# Minibinder design against a Eubacteriales ubiquitin-like domain-containing protein

The target was a ubiquitin-like domain-containing protein from Eubacteriales.

Target sequence: MILVEVYVAAMDETYDFMLDEHAGIGQIIGELSEMLSKKVKNPIPDKGTPFMLCSMDQKEILPEEKTLAGCKIKDGHKLLLV

Starting binder sequence: AIRIRRRSRGRRRIYRELLRWLLEEIDREFREARGGGPPEDREENERIRRLIRRIREIIMQLDALLAA

All structures and binding outcomes described here were computed, not measured.

## 1. Ala1Pro and Arg3Ile

Both edits fell in the binder's N-terminal loop, where Ala1 grazed target Met18 and Arg3 grazed target Asp16 and Phe17. The pair counted as a heavy loser for predicted binding, and the starting design remained the incumbent. The variant had no reliable placement on the target, so there were no contacts to show which edit was responsible.

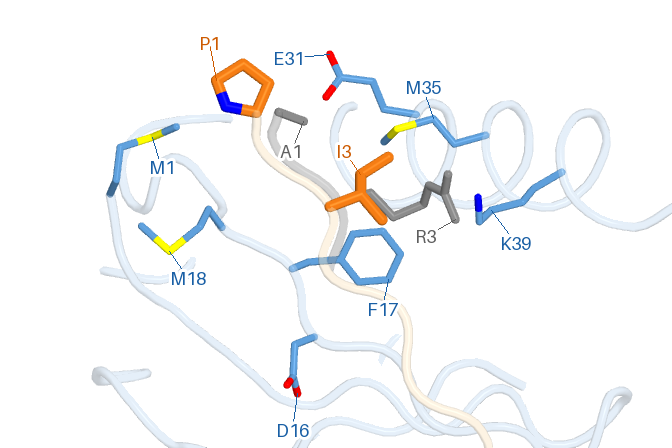
Arg3Ile and Ala1Pro near target Asp16, Phe17 and Met18, with old side chains in gray, new ones in orange and target residues in blue. These views use one predicted model apiece and draw its polar contacts as dashes; only those that persist from model to model count as bonds in the text.

## 2. Arg5Tyr

Binder Arg5, in the same loop, lay lightly against target Tyr15 and Asp16. With Arg5Tyr, the complex was predicted to form far less readily, and the edit was dropped. No dependable pose emerged; a bulky aromatic ring may have been hard to accommodate here.

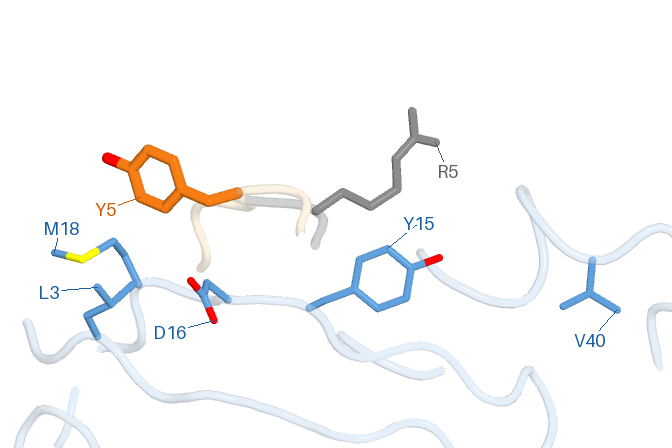
Arg5Tyr with target Tyr15 and Asp16.

## 3. Arg7Lys and Ile55Val

Binder Arg7, in the loop, brushed target Glu13 and Thr14, while Ile55 in helix 2 packed against target Val82. Together, the edits neither helped nor hurt modelled binding, and the incumbent stayed. Lys7 brushed only Glu13, and the shorter Val55 hardly reached Val82. Both edits preserved the side chain's general chemistry, which probably made them tolerable.

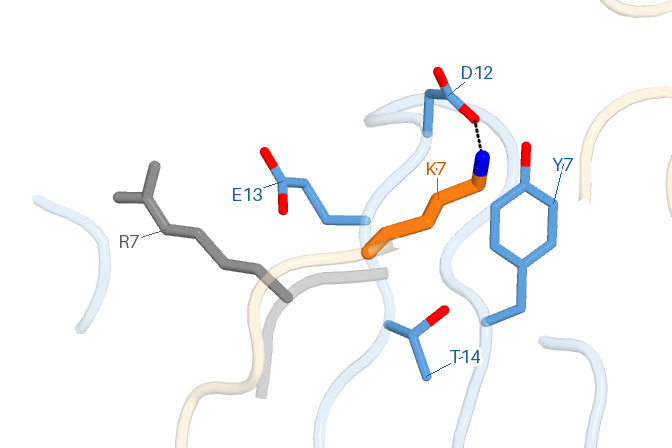
Arg7Lys with target Tyr7, Asp12, Glu13 and Thr14.

## 4. Ile2Asn and Leu18Val

Binder Ile2 skimmed target Asp16 and Phe17, and Leu18 in helix 1 rested on target Met56. The double variant showed better predicted binding and became the incumbent. Asn2 packed against Phe17, Val18 kept the Met56 contact, and binder Ser8 gained a hydrogen bond to the backbone of target Asp12. A better-seated loop was a plausible cause, though neither edit was tested alone.

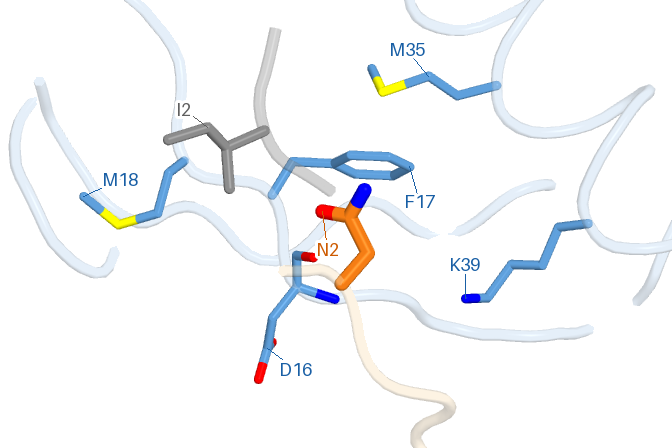
Ile2Asn near target Asp16 and Phe17, with the old binder laid onto the new pose.

## 5. Ile4Asn and Tyr15Phe

Binder Ile4 packed against target Tyr15 and Lys39. The binder's own Tyr15, in helix 1, lay on target Tyr7 and Met56 and hydrogen-bonded to target Thr14. This pair was a major loser for predicted binding and was discarded. The variant found no convincing pose. It had given up both a hydrophobic loop side chain and a hydroxyl, and either could have mattered.

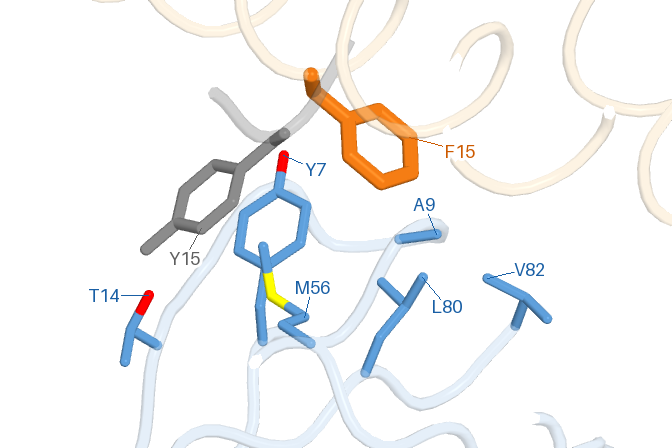
Tyr15Phe with target Tyr7, Thr14 and Met56.

## 6. Leu19Arg and Glu25Met

In binder helix 1, Leu19 sat against target Ala9 and Leu80, while Glu25 just reached target Ile61. With both edits, the complex was expected to form much less readily, so the incumbent stood. The variant could not be placed with confidence. Pushing a charged arginine into a nonpolar patch seemed the likelier problem, but its effect was not isolated.

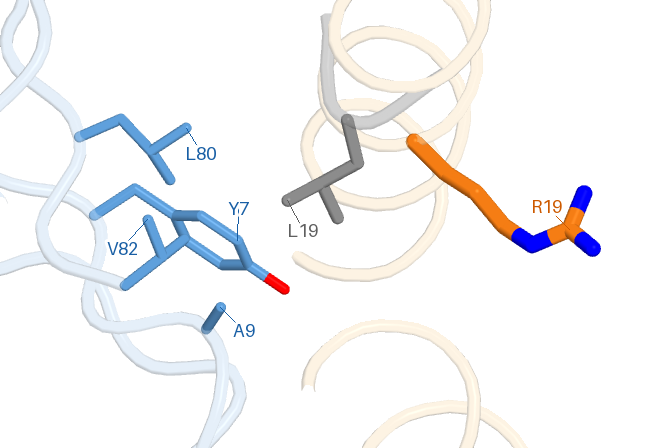
Leu19Arg with target Tyr7, Ala9, Leu80 and Val82.

## 7. Tyr15Phe

This edit on its own removed the hydroxyl from binder Tyr15, which touched target Tyr7 and Met56 and hydrogen-bonded to Thr14. It hurt computed binding severely and was not kept. Again there was no trustworthy pose. This incumbent may have depended on the Thr14 bond, which a phenylalanine side chain could not make, and the edit was enough to account for the drop in design 5.

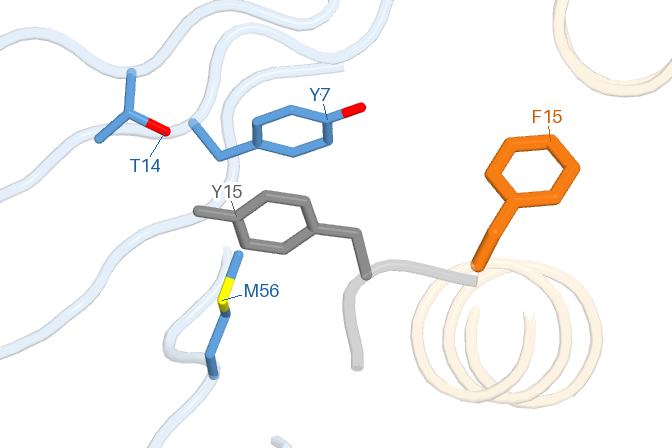
Tyr15Phe near target Tyr7, Thr14 and Met56, with the variant laid onto the earlier design's pose.

## 8. Leu65Gln

Binder Leu65, near the end of helix 2, made only glancing contact with target Asp12. The Leu65Gln variant showed poorer predicted binding and was set aside. Gln65 touched Asp12 just as lightly, so the contacts did not explain the loss.

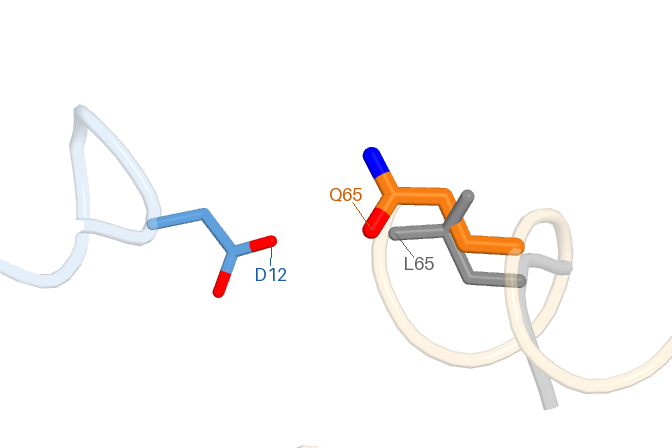
Leu65Gln with target Asp12.

## 9. Ile4Asn and Arg34Ile

Binder Ile4 lay against target Tyr15 and Lys39, whereas Arg34, in the loop between the helices, had no lasting contact with the target. The combination came out as a heavy loser for modelled binding and was rejected. With no reliable pose and two edits at once, the cause stayed unresolved.

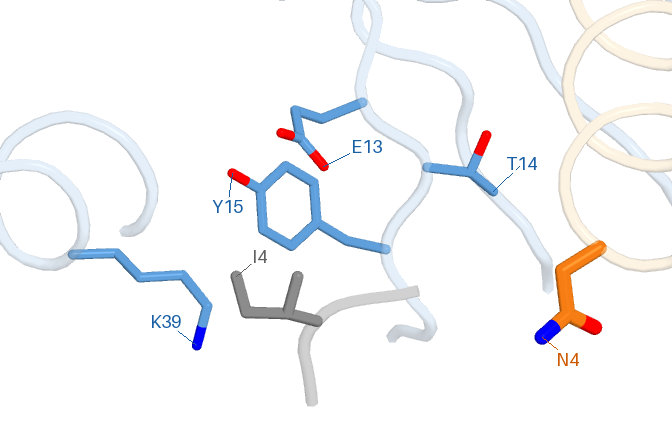
Ile4Asn near target Glu13, Tyr15 and Lys39, with the variant laid onto the earlier design's pose.

## 10. Glu25Lys and Arg50Lys

Binder Glu25 grazed target Ile61, and Arg50 in helix 2 had no consistent partner on the target. After these edits, the complex was predicted to form about as readily, and the incumbent was retained. Lys25 packed against Ile61, presumably through its aliphatic stem, while Lys50 stayed unengaged. Tolerance of a charge reversal suggested that position 25 was not demanding.

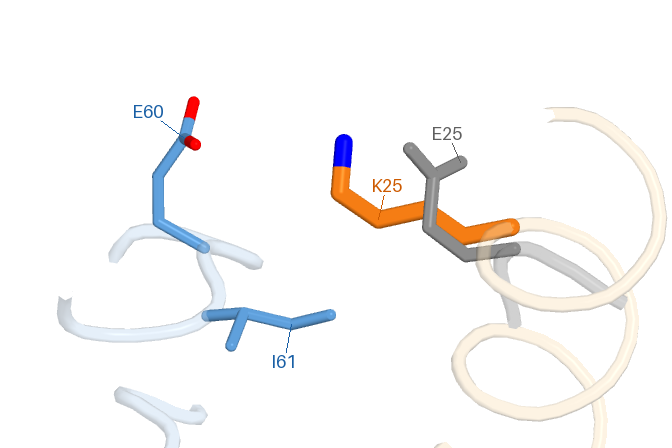
Glu25Lys with target Glu60 and Ile61.

## 11. Arg7Pro

In the incumbent, loop residue Arg7 made no persistent contact with the target. Arg7Pro helped predicted binding and was carried forward. Pro7 packed against target Tyr7 and Asp12, and binder Ile4 picked up a contact with target Glu13. Proline restricts the backbone and stacks well on aromatic rings, so it probably steadied the loop against the target's strands.

The gain came despite some apparent costs. The hydrogen bonds from binder Ser8 to target Asp12 and from binder Tyr15 to target Thr14 disappeared, and binder Arg11 came close to the like-charged target Lys78.

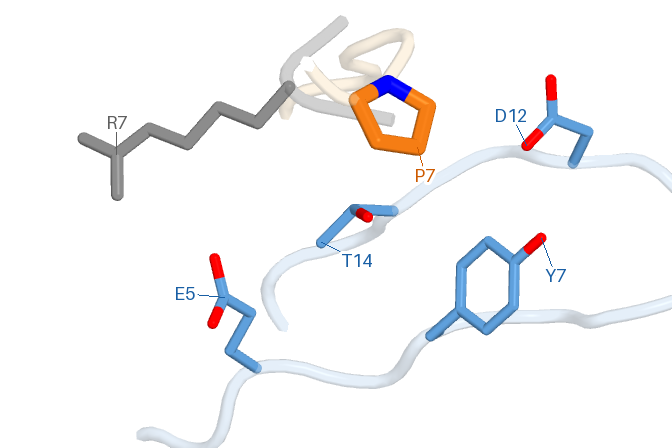
Arg7Pro with target Glu5, Tyr7, Asp12 and Thr14.

## 12. Ile4Asn

Binder Ile4 now packed against target Glu13 and Tyr15. The Ile4Asn variant showed better computed binding and took over as the incumbent. Asn4 kept both contacts and added a hydrogen bond to Glu13, whose carboxylate likely suited an amide better than a hydrocarbon. Designs 5 and 9 had contained this edit too, but with other edits and before Pro7, so either difference could have accounted for the contrast.

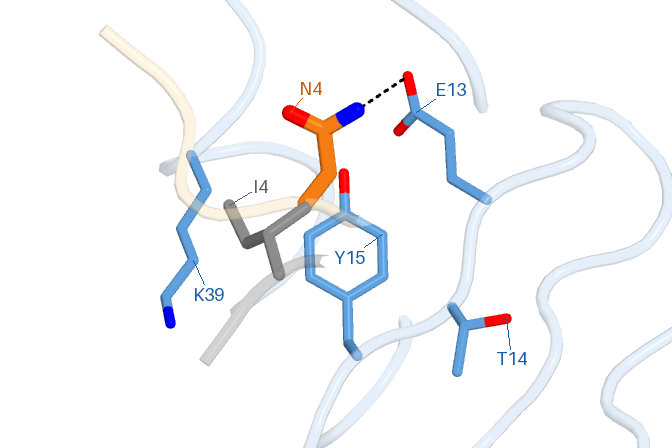
Ile4Asn with target Glu13, Thr14, Tyr15 and Lys39.

## 13. Trp21Tyr

Binder Trp21, in helix 1, lay across target Lys59 and Glu60. Trp21Tyr was a loser for predicted binding and was not adopted. Tyr21 reached only Lys59, and other contacts shifted. Binder Leu22 traded target Met52 and Ile61 for Glu60, binder Ile26 moved from Met52 to Ile61, and binder Leu65 settled on target Asp12. The larger indole had probably helped hold the helix over the hydrophobic patch around Met52.

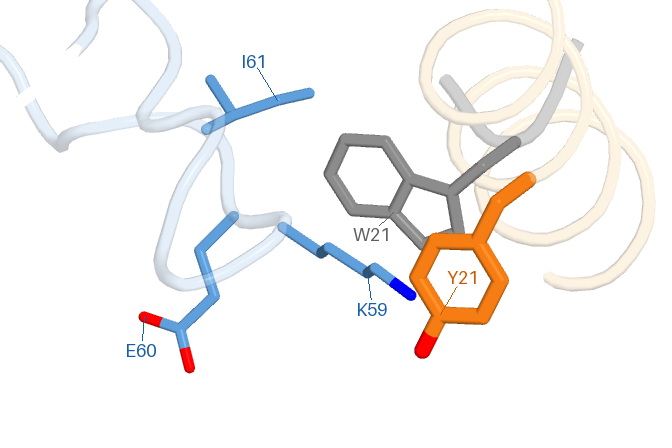
Trp21Tyr with target Lys59, Glu60 and Ile61.

## 14. Tyr15Phe

In this incumbent, binder Tyr15 packed against target Tyr7 and Met56 without a hydrogen bond to Thr14. With Tyr15Phe, the complex was expected to form about as readily, and tyrosine was kept. Phe15 held both contacts and also packed against Thr14. Unlike in design 7, the hydroxyl seemed dispensable, perhaps because it was no longer bonded and the revised loop supplied other anchors.

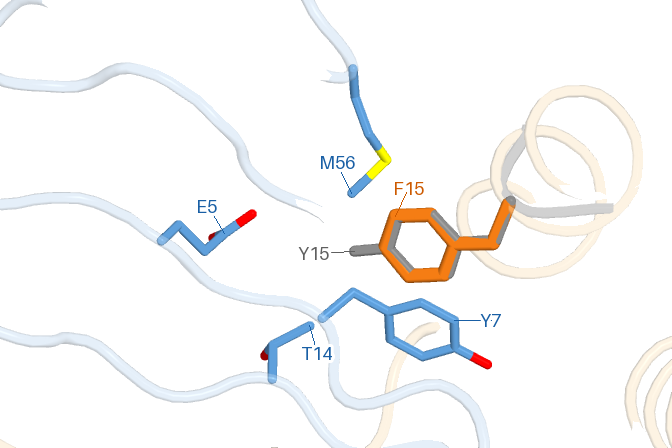
Tyr15Phe with target Glu5, Tyr7, Thr14 and Met56.

## 15. Trp21Tyr and Gln61Lys

Binder Trp21 covered target Lys59 and Glu60, and Gln61 in helix 2 brushed target Ala10. The two edits hurt modelled binding, leaving the incumbent in place. Lys61 hydrogen-bonded to the backbone of Ala10, but Tyr21 again missed Glu60. Binder Leu22 lost target Met52 and gained Glu60, while binder Ile26 gained Ile61. The resemblance to design 13 pointed to the smaller ring as the cause, with the new bond apparently unable to compensate.

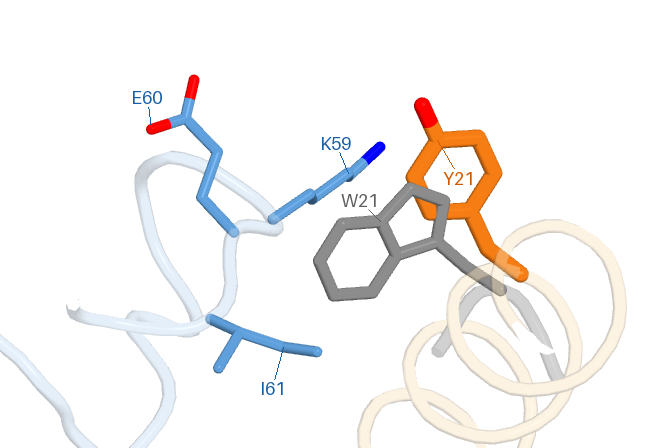
Trp21Tyr with target Lys59, Glu60 and Ile61.

## 16. Tyr15His

This edit put a smaller, more polar ring in place of binder Tyr15, which rested on target Tyr7 and Met56. The variant showed essentially unchanged predicted binding and was not carried forward. His15 kept both contacts, although binder Asn4 stopped packing against target Glu13. Together with design 14, this suggested that various flat rings could serve in this background.

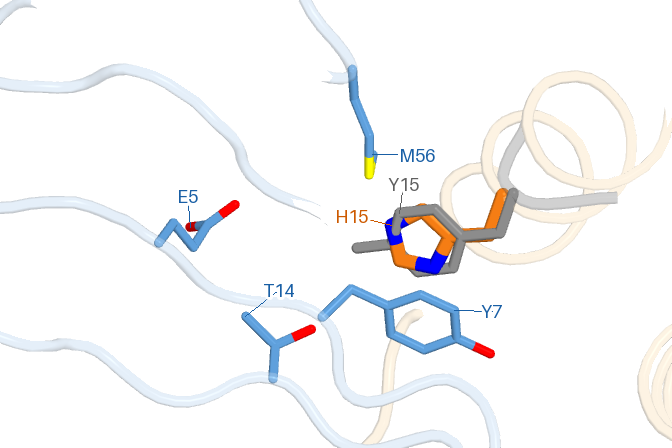
Tyr15His with target Glu5, Tyr7, Thr14 and Met56.

## 17. Arg5Gly and Leu51Arg

Binder Arg5 by now formed salt bridges with target Glu5 and Asp16, and its backbone hydrogen-bonded to that of target Thr14. Leu51, in binder helix 2, packed against target Met52. The pair was neutral for predicted binding, and the incumbent stayed.

Gly5 kept backbone bonding to Thr14 but lost the salt bridges, and binder Asn4 lost its hold on target Glu13 and Tyr15. Arg51 packed against target Thr49 and Met52 and hydrogen-bonded to the backbone of Pro50. A gain at helix 2 may have offset a loss in the loop.

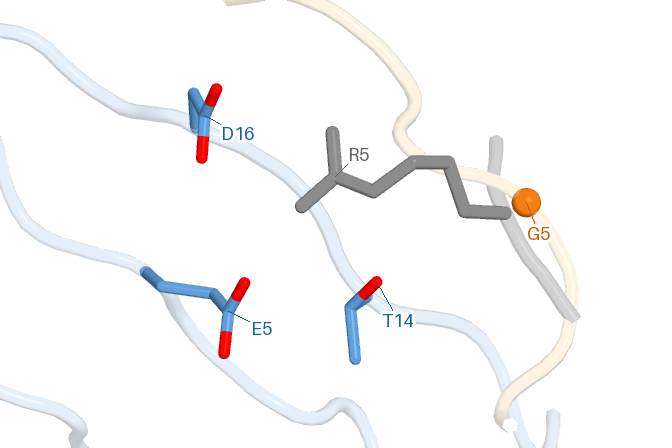
Arg5Gly with target Glu5, Thr14 and Asp16.

## 18. Asn4Lys and Arg47Met

Binder Asn4 hydrogen-bonded to target Glu13 and packed against it and target Tyr15, while Arg47 in helix 2 leaned on target Pro50. With these edits, the complex was predicted to form about as readily, and neither was kept. Lys4 preserved the packing and replaced the hydrogen bond with a salt bridge, while Met47 only brushed target Phe51. Either an amide or an amine appeared to be an acceptable partner for Glu13.

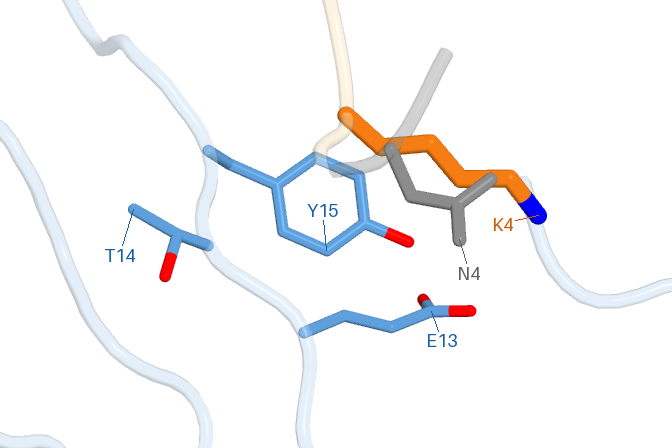
Asn4Lys with target Glu13, Thr14 and Tyr15.

## 19. Leu51Arg and Ile52Met

In binder helix 2, Leu51 touched target Met52, and Ile52 had no regular contact with the target. Together the edits helped predicted binding, and the design became the incumbent. Arg51 again packed against target Thr49 and Met52 and bonded to the Pro50 backbone. Binder Met52 stayed off the target, and binder Leu22 lost its contact with target Met52.

Arginine's long stem and polar tip plausibly suited this border between a hydrophobic patch and exposed backbone. An indirect contribution from Ile52Met could not be excluded.

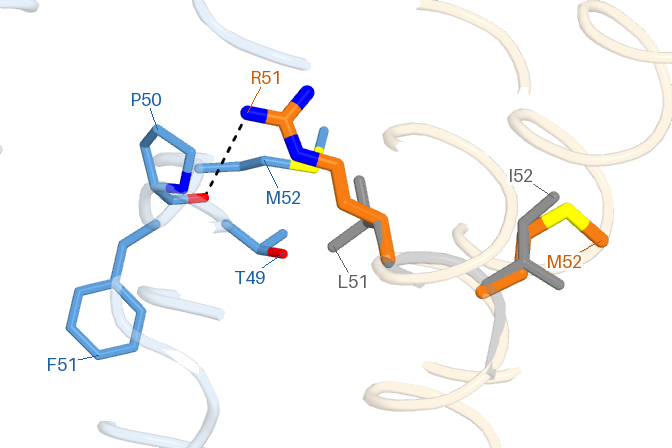
Leu51Arg and Ile52Met with target Thr49, Pro50, Phe51 and Met52.

## The final design

Design 19 was the best overall, carrying Ile2Asn, Ile4Asn, Arg7Pro, Leu18Val, Leu51Arg and Ile52Met. Its predicted binding was far better than that of the starting design, and its interface was modelled with confidence.

Final binder sequence: ANRNRRPSRGRRRIYREVLRWLLEEIDREFREARGGGPPEDREENERIRRRMRRIREIIMQLDALLAA

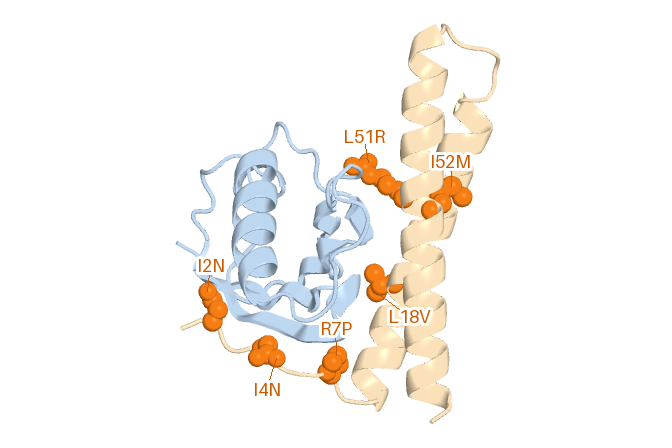
The final complex, with the target in pale blue, the binder in pale orange and the side chains that differ from the start as orange spheres.

## What the predictions favored

The predictions favored an N-terminal loop fitted closely to the target's strands, with proline at binder position 7 against target Tyr7 and a hydrogen-bond donor at position 4 facing target Glu13. Positive side chains complemented the acidic surface: binder Arg5 paired with target Glu5 and Asp16, Arg11 with Glu5, and Arg12 with Asp12.

Helix 1 supplied most of the nonpolar contact. It favored a ring at position 15 over target Tyr7 and Met56, with tyrosine the safest choice; its Thr14 hydrogen bond was back in the final design. Tryptophan at 21 spanned target Lys59 and Glu60. Aliphatic residues at 18, 19, 22 and 26 covered target Met56, Leu80, Cys54, Ile61 and Met52.

On helix 2, the best design used Arg50, Arg51 and Arg54 to bond to the target loop from Asp46 to Pro50, with Ile58 resting on target Ala9 and Ala10.

The predictions argued against tyrosine at binder positions 5 and 21, glutamine at 65 and, less certainly, a charge at 19. The edits at positions 4 and 15 fared differently once the loop had changed, so they were best judged in the design that would carry them.